# Mutating a nanobody against a Rhizophagus Trm112p-domain protein

The target is a Trm112p-domain-containing protein from Rhizophagus.

Target sequence: MRLVTHNMLQCHVKGCNSNNFPLQLSDVEIEIQETDFNPKFLRNMLSKLEWNALVKTALEINITTLPNVLPNDLDEEFLKMLHRVLLETHIKQGQMICPNCNHTYPIKDGIPNMLLSETET

Starting nanobody (VHH), with each chain numbered sequentially: QLQLVESGGGLVQAGGSLRLSCTASGFNYAMGWFRQGPGKEREFVASISWNGNVRYYADSVKGRFTISRDNAKNTLYLQMNSLKSEDTAVYYCAAAKDIFPMISGENVYWGKGTRVTVSS

Here is the predicted structure of the unmutated complex.
């Protein structure tokens, strides 16, 4: 699962309606996988990102290069850094924990299991 | 000045296990292990985030080595299982503020190293 995908995932346990995003990474194994740089795709994705959540998650994994506020001028160097963080950083194993209800979403072979039991829906 | 002190190196037979430790004078860093084999460049082994929640392994050690940290003791560990002769190296504890420098080995703090010898 790429960090761009993580930025889109929210806890969906029944009754978990606030402080349920972003999901906290716990006991995760990451891989860096090179992918072709696509600046048009990145520029298009920026308006869809939850930026503050991305910065918070990046800091948890010792990525300190993201600005707290999106800059107005998006030069190529910024886009290449963002590409590495969002599109080349993969979560392969571990779990995500809801900061509100503590529900655990496992990640196996790069796939987050977002399925809930009947009692959780 | 951040100070890093490795211990736990030694001689071990192939297929054996060894646990390395590293104590640090400050512990809000990404931490990791590098190694330098005879006649080789220093290479990345494993890293762990400041809170212990995120880990990264070199392909050559994946499934055999486990990195962990105890922030209450300011100690980093490397559990090495199923050791091979190619794991023979000086192992270095490393620290960085950012995970990308940790992986590349640029702008990191280094320990003195501890020698691991794996006999066949």
């Amino acid at each position: 699962m790429r960090l761009v995908t993580h930025n889109m995932l929210q806890c969906h346990v029944k009754g978990c309606n606030s402080n349920n995003f972003p999901l906290q990474l716990s006991d995760v194994e990451i891989e860096i996988q090179e992918t072709d740089f696509n600046p048009k795709f990145l520029r298009n994705m920026l308006s869809k990102l939850e930026w503050n959540a991305l910065v918070k998650t990046a800091l948890e994994i010792n990525i300190t290069t993201l600005p707290n506020v999106l800059p107005n001028d998006l030069d190529e160097e910024f886009l290449k850094m963002l590409h590495r963080v969002l599109l080349e950083t993969h979560i392969k194993q571990g779990q995500m924990i809801c900061p509100n209800c503590n529900h655990t979403y496992p990640i196996k072979d790069g796939i987050p299991n977002m399925l809930l039991s009947e009692t959780e829906t | 000045q951040l100070q890093l002190v490795e211990s736990g190196g030694g001689l071990v037979q192939a297929g054996g296990s060894l646990r390395l430790s590293c104590t640090a004078s400050g512990f809000n860093y990404a931490m990791g292990w590098f190694r330098q084999g005879p006649g080789k460049e220093r290479e990345f082994v494993a890293s762990i985030s400041w809170n212990g929640n995120v880990r990264y392994y070199a392909d050559s050690v994946k499934g055999r080595f486990t990195i962990s940290r105890d922030n209450a003791k300011n100690t980093l560990y490397l559990q090495m299982n199923s050791l091979k002769s190619e794991d023979t190296a000086v192992y270095y504890c490393a620290a960085a503020k950012d995970i990308f420098p940790m992986i590349s080995g640029e702008n990191v703090y280094w320990g003195k190293g501890t020698r691991v010898t794996v006999s066949s």

All structures here are computed models, and the binding outcomes drawn from them are predictions rather than measurements.

## Round 1: Asp98 to Pro and Phe100 to Tyr

Two binder mutations go in together, Asp98 to Pro and Phe100 to Tyr. Asp98 rests against target Ile63 and hydrogen bonds to the backbone and side chain of Thr64, while Phe100 lies against target Ile63, Arg84 and Val85.

Predicted affinity falls sharply, and the starting design remains the current lead. The variant has no reliable pose. Proline removes the carboxylate and tyrosine brings a hydroxyl to a largely nonpolar patch, so either could be responsible.

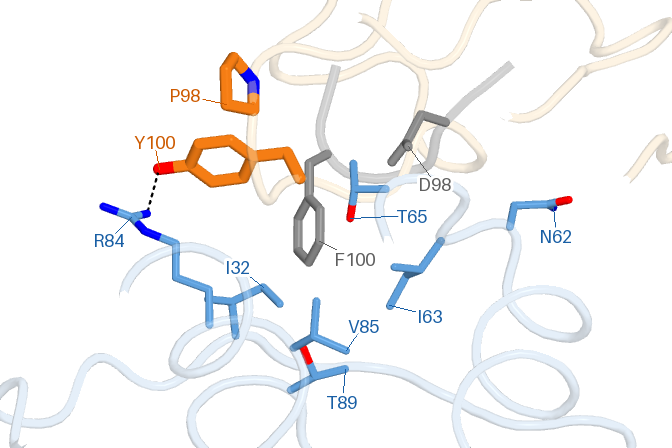
Asp98 to Pro and Phe100 to Tyr, with old side chains in gray, new ones in orange, and target residues including Ile63, Arg84 and Val85 in blue. The close-ups each come from a single predicted structure, whose polar contacts are dashed; the discussion ignores those that don't recur across predictions.

## Round 2: Lys97 to Arg

Binder Lys97, which only grazes target Asn62 and Thr64, becomes Arg.

Predicted affinity is essentially unchanged, and the mutation is not kept. Arginine stays just as peripheral, suggesting that one long, positive side chain can stand in for the other.

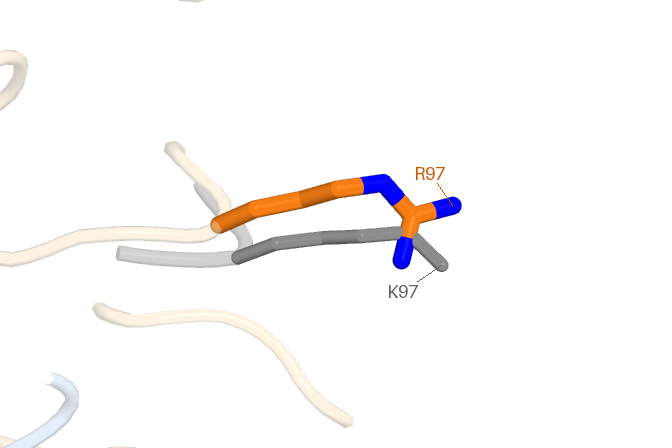
Lys97 to Arg, with no target residue near enough to be drawn.

## Round 3: Ser49 to Ile

The mutation Ser49 to Ile alters a binder residue in marginal contact with target Glu60, Ile61 and Asn62.

The variant is a much poorer predicted binder than the current lead and cannot be placed on the target with confidence. A bulky, branched side chain may not fit where the small serine sits.

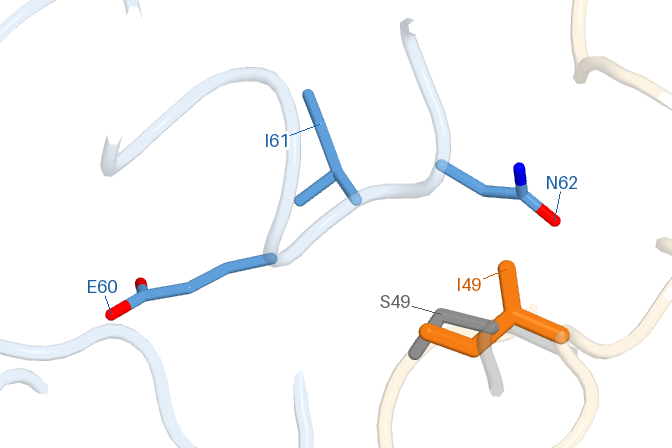
Ser49 to Ile beside target Glu60, Ile61 and Asn62.

## Round 4: Asp98 to Thr and Phe100 to His

This round pairs Asp98 to Thr with Phe100 to His. In the current lead, the aspartate hydrogen bonds to target Thr64, and the phenyl ring spans target loop residue Ile63 and helix residues Arg84 and Val85.

The pair is predicted to destabilize the complex severely and is dropped. No dependable pose emerges. Losing the charge at 98 or making the ring at 100 more polar could each be costly, but their effects cannot be separated.

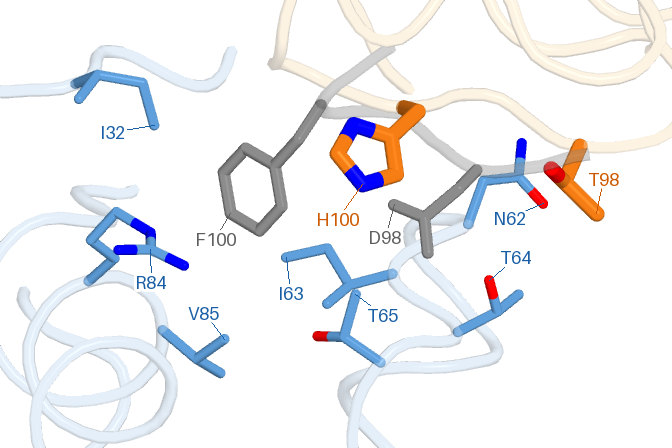
Asp98 to Thr and Phe100 to His near target Ile63, Thr64, Arg84 and Val85.

## Round 5: Asn53 to Met

Binder Asn53 changes to Met. The asparagine leans on target Ser26, and its backbone hydrogen bonds to the backbones of target Asp27 and Val28.

Predicted affinity falls steeply, so Asn53 stays. The new pose is too uncertain to interpret. Methionine has the same backbone groups, but asparagine adopts unusual turn geometries more readily and may help present them to the target.

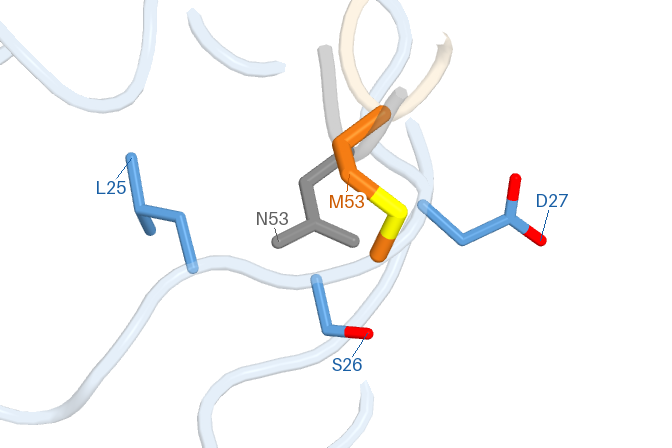
Asn53 to Met next to target Leu25, Ser26 and Asp27.

## Round 6: Tyr56 to Phe and Asp98 to Tyr

The binder takes both Tyr56 to Phe and Asp98 to Tyr. Tyr56 lies along target strand residues Ile30, Glu31 and Ile32, while Asp98 meets the target loop at Ile63 and Thr64.

The result is a far poorer predicted binder with no trustworthy pose, and neither mutation is kept. Losing the hydrogen bonds to Thr64 is a plausible cause, although Asp98 has not been changed on its own.

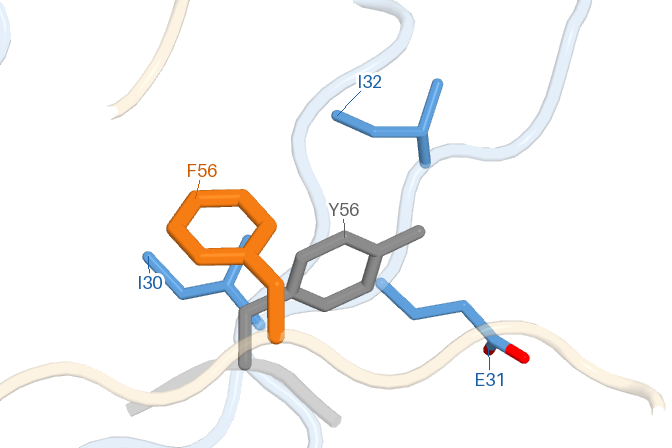
Tyr56 to Phe alongside target Ile30, Glu31 and Ile32.

## Round 7: Phe100 to Ile

Phe100 to Ile, made alone, replaces the binder ring that contacts target Ile63, Arg84 and Val85.

The mutation is predicted to destabilize the complex greatly, and the current lead stands. No convincing bound arrangement is found. Since isoleucine is also hydrophobic, the patch probably needs the reach or flat shape of the phenyl ring.

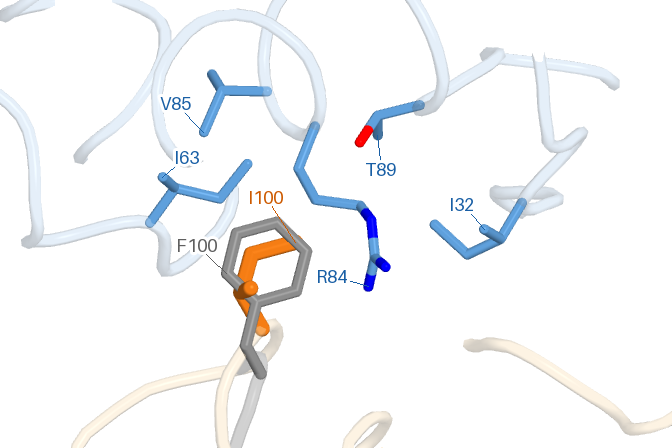
Phe100 to Ile among target Ile32, Ile63, Arg84, Val85 and Thr89.

## Round 8: Tyr56 to Gly

Tyr56 to Gly removes the binder side chain that covers target Ile30, Glu31 and Ile32.

Predicted affinity falls, and the variant is set aside. Glycine only brushes target Glu29 and Ile30. Elsewhere, binder Ser49 gains contact with target Asn62 and binder Phe100 with target Ile32, while binder Trp50 loses its hydrogen bond to the target Leu59 backbone. The gains apparently do not make up for an uncovered strand and a more flexible binder backbone.

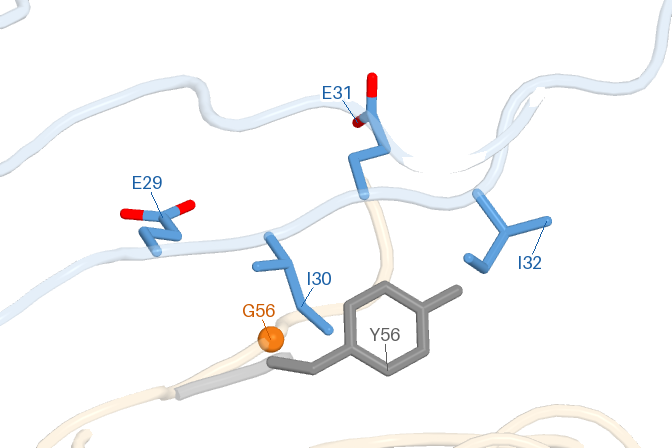
Tyr56 to Gly opposite target Glu29, Ile30, Glu31 and Ile32.

## Round 9: Trp50 to Tyr

Binder Trp50 becomes Tyr. The tryptophan hydrogen bonds to the target Leu59 backbone and sits against target Asn62, to which its own backbone also hydrogen bonds.

This is a poorer predicted binder, so Trp50 stays. Tyrosine preserves the Asn62 interactions, and binder Asp98 gains packing against target Thr64, but the Leu59 bond disappears. The phenol probably cannot place a donor where the indole does.

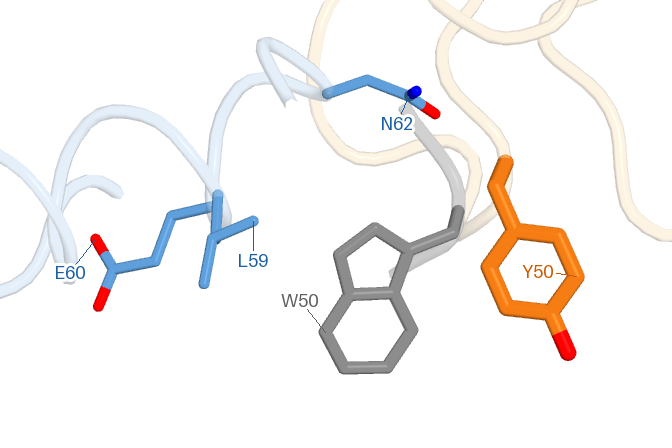
Trp50 to Tyr near target Leu59, Glu60 and Asn62.

## Round 10: Lys97 to Thr

Lys97 to Thr shortens a binder side chain on the fringe of target Asn62 and Thr64.

The change is predicted to destabilize the complex and is not carried forward. Threonine makes the same faint contacts, so these do not explain the result. Because arginine is tolerated, length or positive charge may help support the binder's loop.

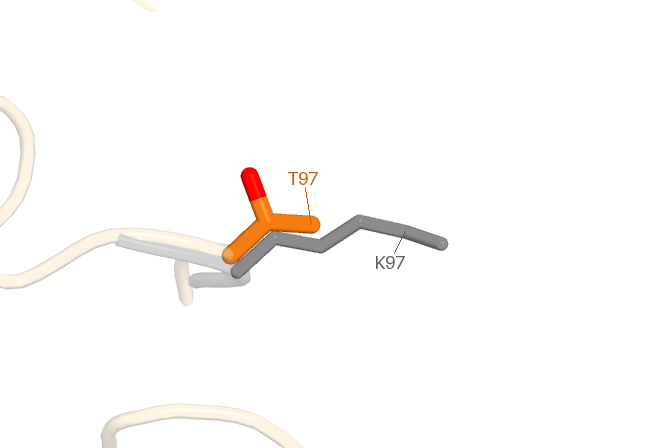
Lys97 to Thr, with no target residue within drawing range.

## Round 11: Ile99 to Ser

Binder Ile99 is mutated to Ser. The isoleucine nestles against target Asn62 and Ile63 and shares a backbone-to-backbone hydrogen bond with Asn62.

Predicted affinity falls far below that of the current lead, and the variant's placement is unreliable. A small polar residue likely gives up nonpolar packing that steadies the backbone pairing.

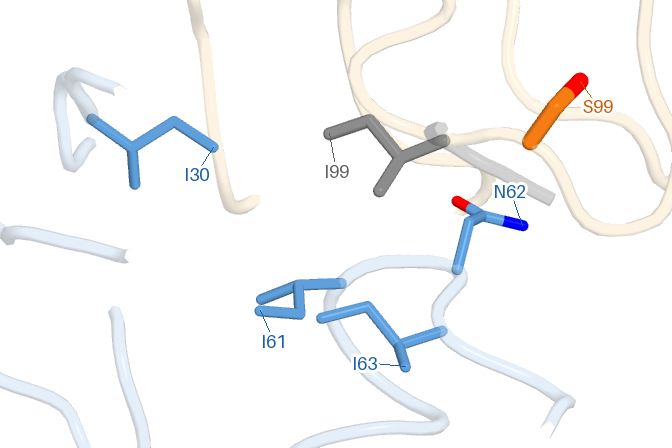
Ile99 to Ser, laid onto the earlier design's pose, with target Ile30, Ile61, Asn62 and Ile63.

## Round 12: Ile99 to Thr

Ile99 to Thr puts another beta-branched residue at the binder position touching target Asn62 and Ile63.

The variant is a much poorer predicted binder and is discarded. As with serine, there is no credible pose. Branching alone seems insufficient, and the nearby target isoleucines probably favor a larger, fully nonpolar partner.

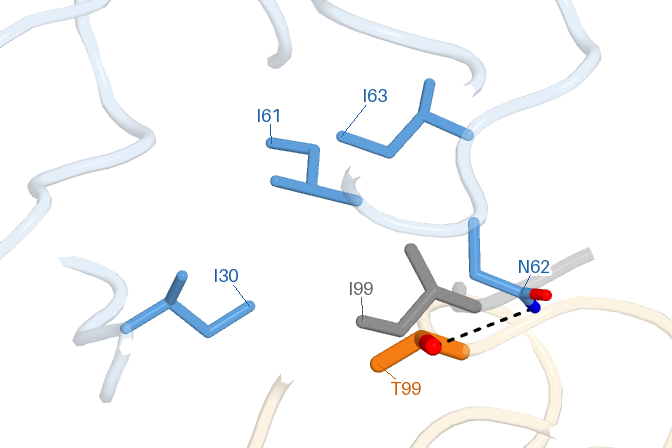
Ile99 to Thr facing target Ile30, Ile61, Asn62 and Ile63.

## Round 13: Trp50 to Leu

Trp50 to Leu replaces the binder indole that rests on target Asn62 and hydrogen bonds to the target Leu59 backbone.

Predicted affinity falls, leaving the current lead in place. Leucine keeps the backbone hydrogen bond to Asn62 but loses both the packing and the Leu59 bond. With nothing gained in exchange, those losses may account for the decline.

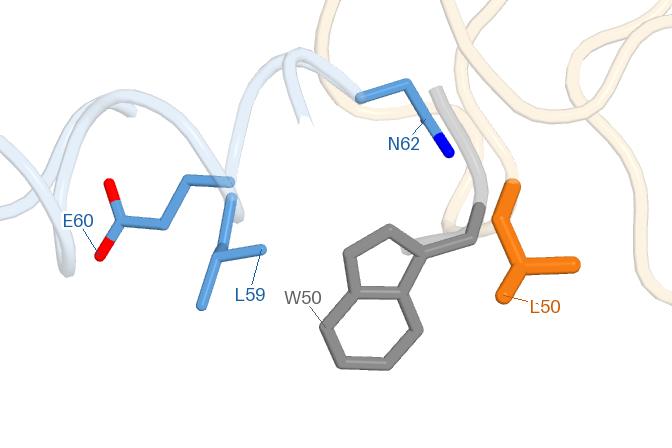
Trp50 to Leu beside target Leu59, Glu60 and Asn62.

## Round 14: Tyr56 to Leu

Binder Tyr56, which lies over target strand residues Ile30, Glu31 and Ile32, becomes Leu.

Predicted affinity rises sharply, and this variant becomes the current lead. Leucine packs against target Ile30 and Glu31 but no longer against Ile32, so added contact does not explain the gain. A compact aliphatic group may fit the strand more comfortably than tyrosine while providing the cover that glycine lacks.

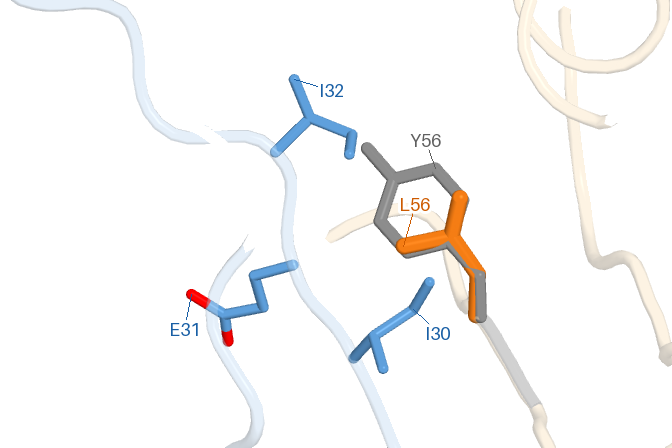
Tyr56 to Leu against target Ile30, Glu31 and Ile32.

## Round 15: Ala30 to Ile

With Leu56 in place, Ala30 to Ile enlarges a binder residue that touches target Asn62.

The mutation is predicted to stabilize the complex and joins the current lead. Isoleucine still meets Asn62, perhaps filling the space beside it more fully. Meanwhile, binder Trp50 loses its hydrogen bond to target Leu59, and binder Asn53 stops packing against target Ser26. Neither interaction appears essential in this background.

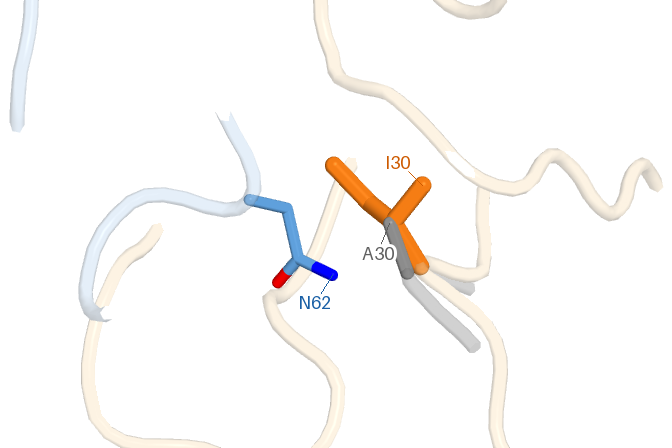
Binder Ala30 to Ile next to target Asn62.

## Round 16: Phe100 to Ile

Phe100 to Ile is now made in the binder carrying Leu56 and Ile30, where the ring still contacts target Ile63, Arg84 and Val85.

This is a far poorer predicted binder than the current lead, so Phe100 stays. Isoleucine retains only the Arg84 contact. Binder Asn53 gains a hydrogen bond to the target Asp27 backbone and binder Ile99 reaches target Ile30, but binder Trp50 loses its backbone bond to target Asn62. The lost nonpolar contacts support the inference from round 7 that isoleucine cannot span this patch.

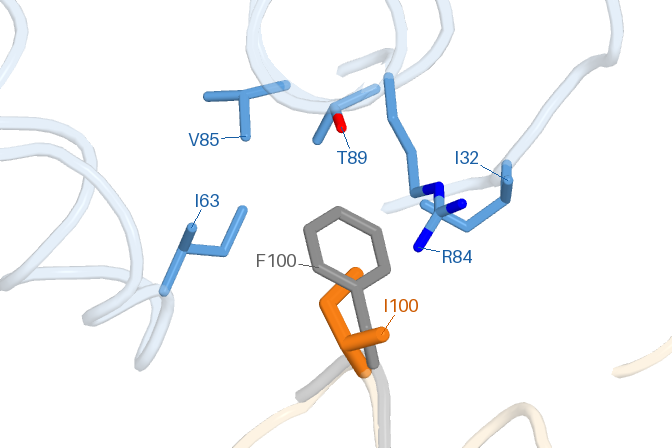
Phe100 to Ile with target Ile32, Ile63, Arg84, Val85 and Thr89.

## Round 17: Trp50 to Ala and Ile99 to Leu

This round combines Trp50 to Ala with Ile99 to Leu. Both original binder residues rest against target Asn62 and hydrogen bond to it through their backbones, and Ile99 also touches target Ile63.

The double mutant is a better predicted binder and takes over as the current lead. Both positions keep their backbone bonds but stop packing against Asn62, and Leu99 retains contact with Ile63. The contacts do not explain the gain, and neither mutation can be credited alone. Leucine may fit position 99 more easily, and the indole may matter less now that its Leu59 bond is already gone.

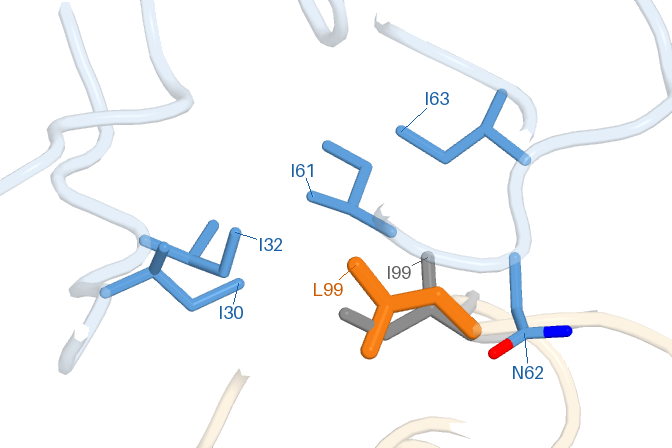
Ile99 to Leu among target Ile30, Ile32, Ile61, Asn62 and Ile63.

## Round 18: Leu99 to Phe

Binder Leu99, which touches target Ile63 and pairs with the target Asn62 backbone, changes to Phe.

Predicted affinity holds about level, and the current lead keeps Leu99. Phenylalanine preserves the backbone bond and contacts target Ile30, Ile32, Ile61 and Ile63, while binder Phe100 regains target Val85. The site seems to accept a larger hydrophobic residue, although the cost of accommodating the ring may offset its wider contact.

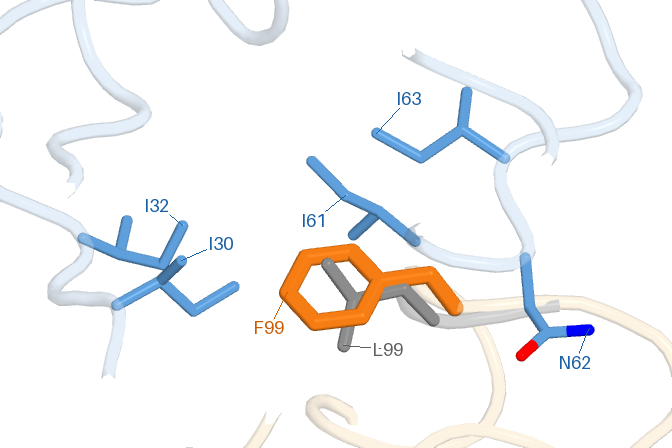
Leu99 to Phe with target Ile30, Ile32, Ile61, Asn62 and Ile63.

## The final design

The best design overall comes from round 17 and carries Ala30 to Ile, Trp50 to Ala, Tyr56 to Leu and Ile99 to Leu. It is a far better predicted binder than the starting nanobody, and its interface is modeled with confidence.

Final sequence: QLQLVESGGGLVQAGGSLRLSCTASGFNYIMGWFRQGPGKEREFVASISANGNVRLYADSVKGRFTISRDNAKNTLYLQMNSLKSEDTAVYYCAAAKDLFPMISGENVYWGKGTRVTVSS

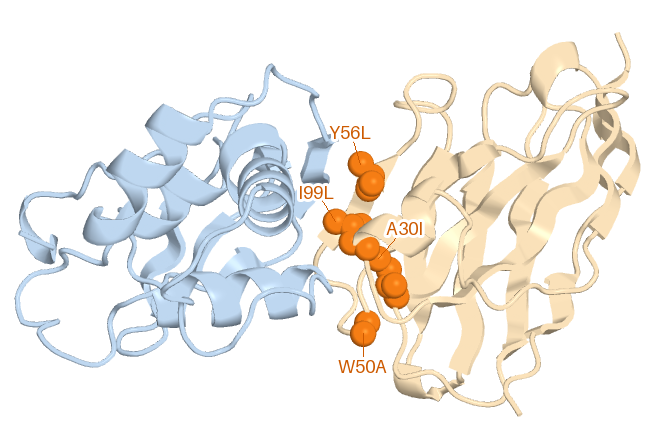
The whole final complex, with the target in pale blue, the binder in pale orange and side chains that differ from the start as orange spheres.

## What this target wants from a binder

The predictions favor a binder that pairs its backbone with the target stretch from Asp27 to Ile30, as Asn53 and Arg55 do. Around this pairing, binder Val54 contacts target Val28, Ile30 and Ile61, binder Tyr57 meets target Glu29, and binder Ile103 meets target Ile32. Binder Arg55 and Lys62 form salt bridges with target Asp27 and Glu31, respectively. Of these binder positions, only 53 is tested by mutation, and there asparagine is strongly favored over methionine. The largest predicted gain comes from a medium-sized aliphatic residue, leucine, at binder position 56.

At the target loop from Asn62 to Thr64, the models favor backbone hydrogen bonds from binder positions 50 and 99, isoleucine over alanine at 30, and a sizable nonpolar side chain at 99. They also favor phenylalanine at 100, reaching from that loop to the neighboring helix, and a long, positive residue at 97. Binder Asp98 appears worth keeping for its bonds to target Thr64, although it is only ever changed in double mutants.

On the binder, the predictions argue against small polar residues at 99, isoleucine at 49 or 100, glycine at 56 and threonine at 97. Position 50 seems to depend on context: tyrosine and leucine lower predicted affinity in the starting design, while alanine is accepted alongside Leu99 in a later one. Overall, the predictions appear to favor well-fitting side chains around intact backbone hydrogen bonds over simply touching more of the target.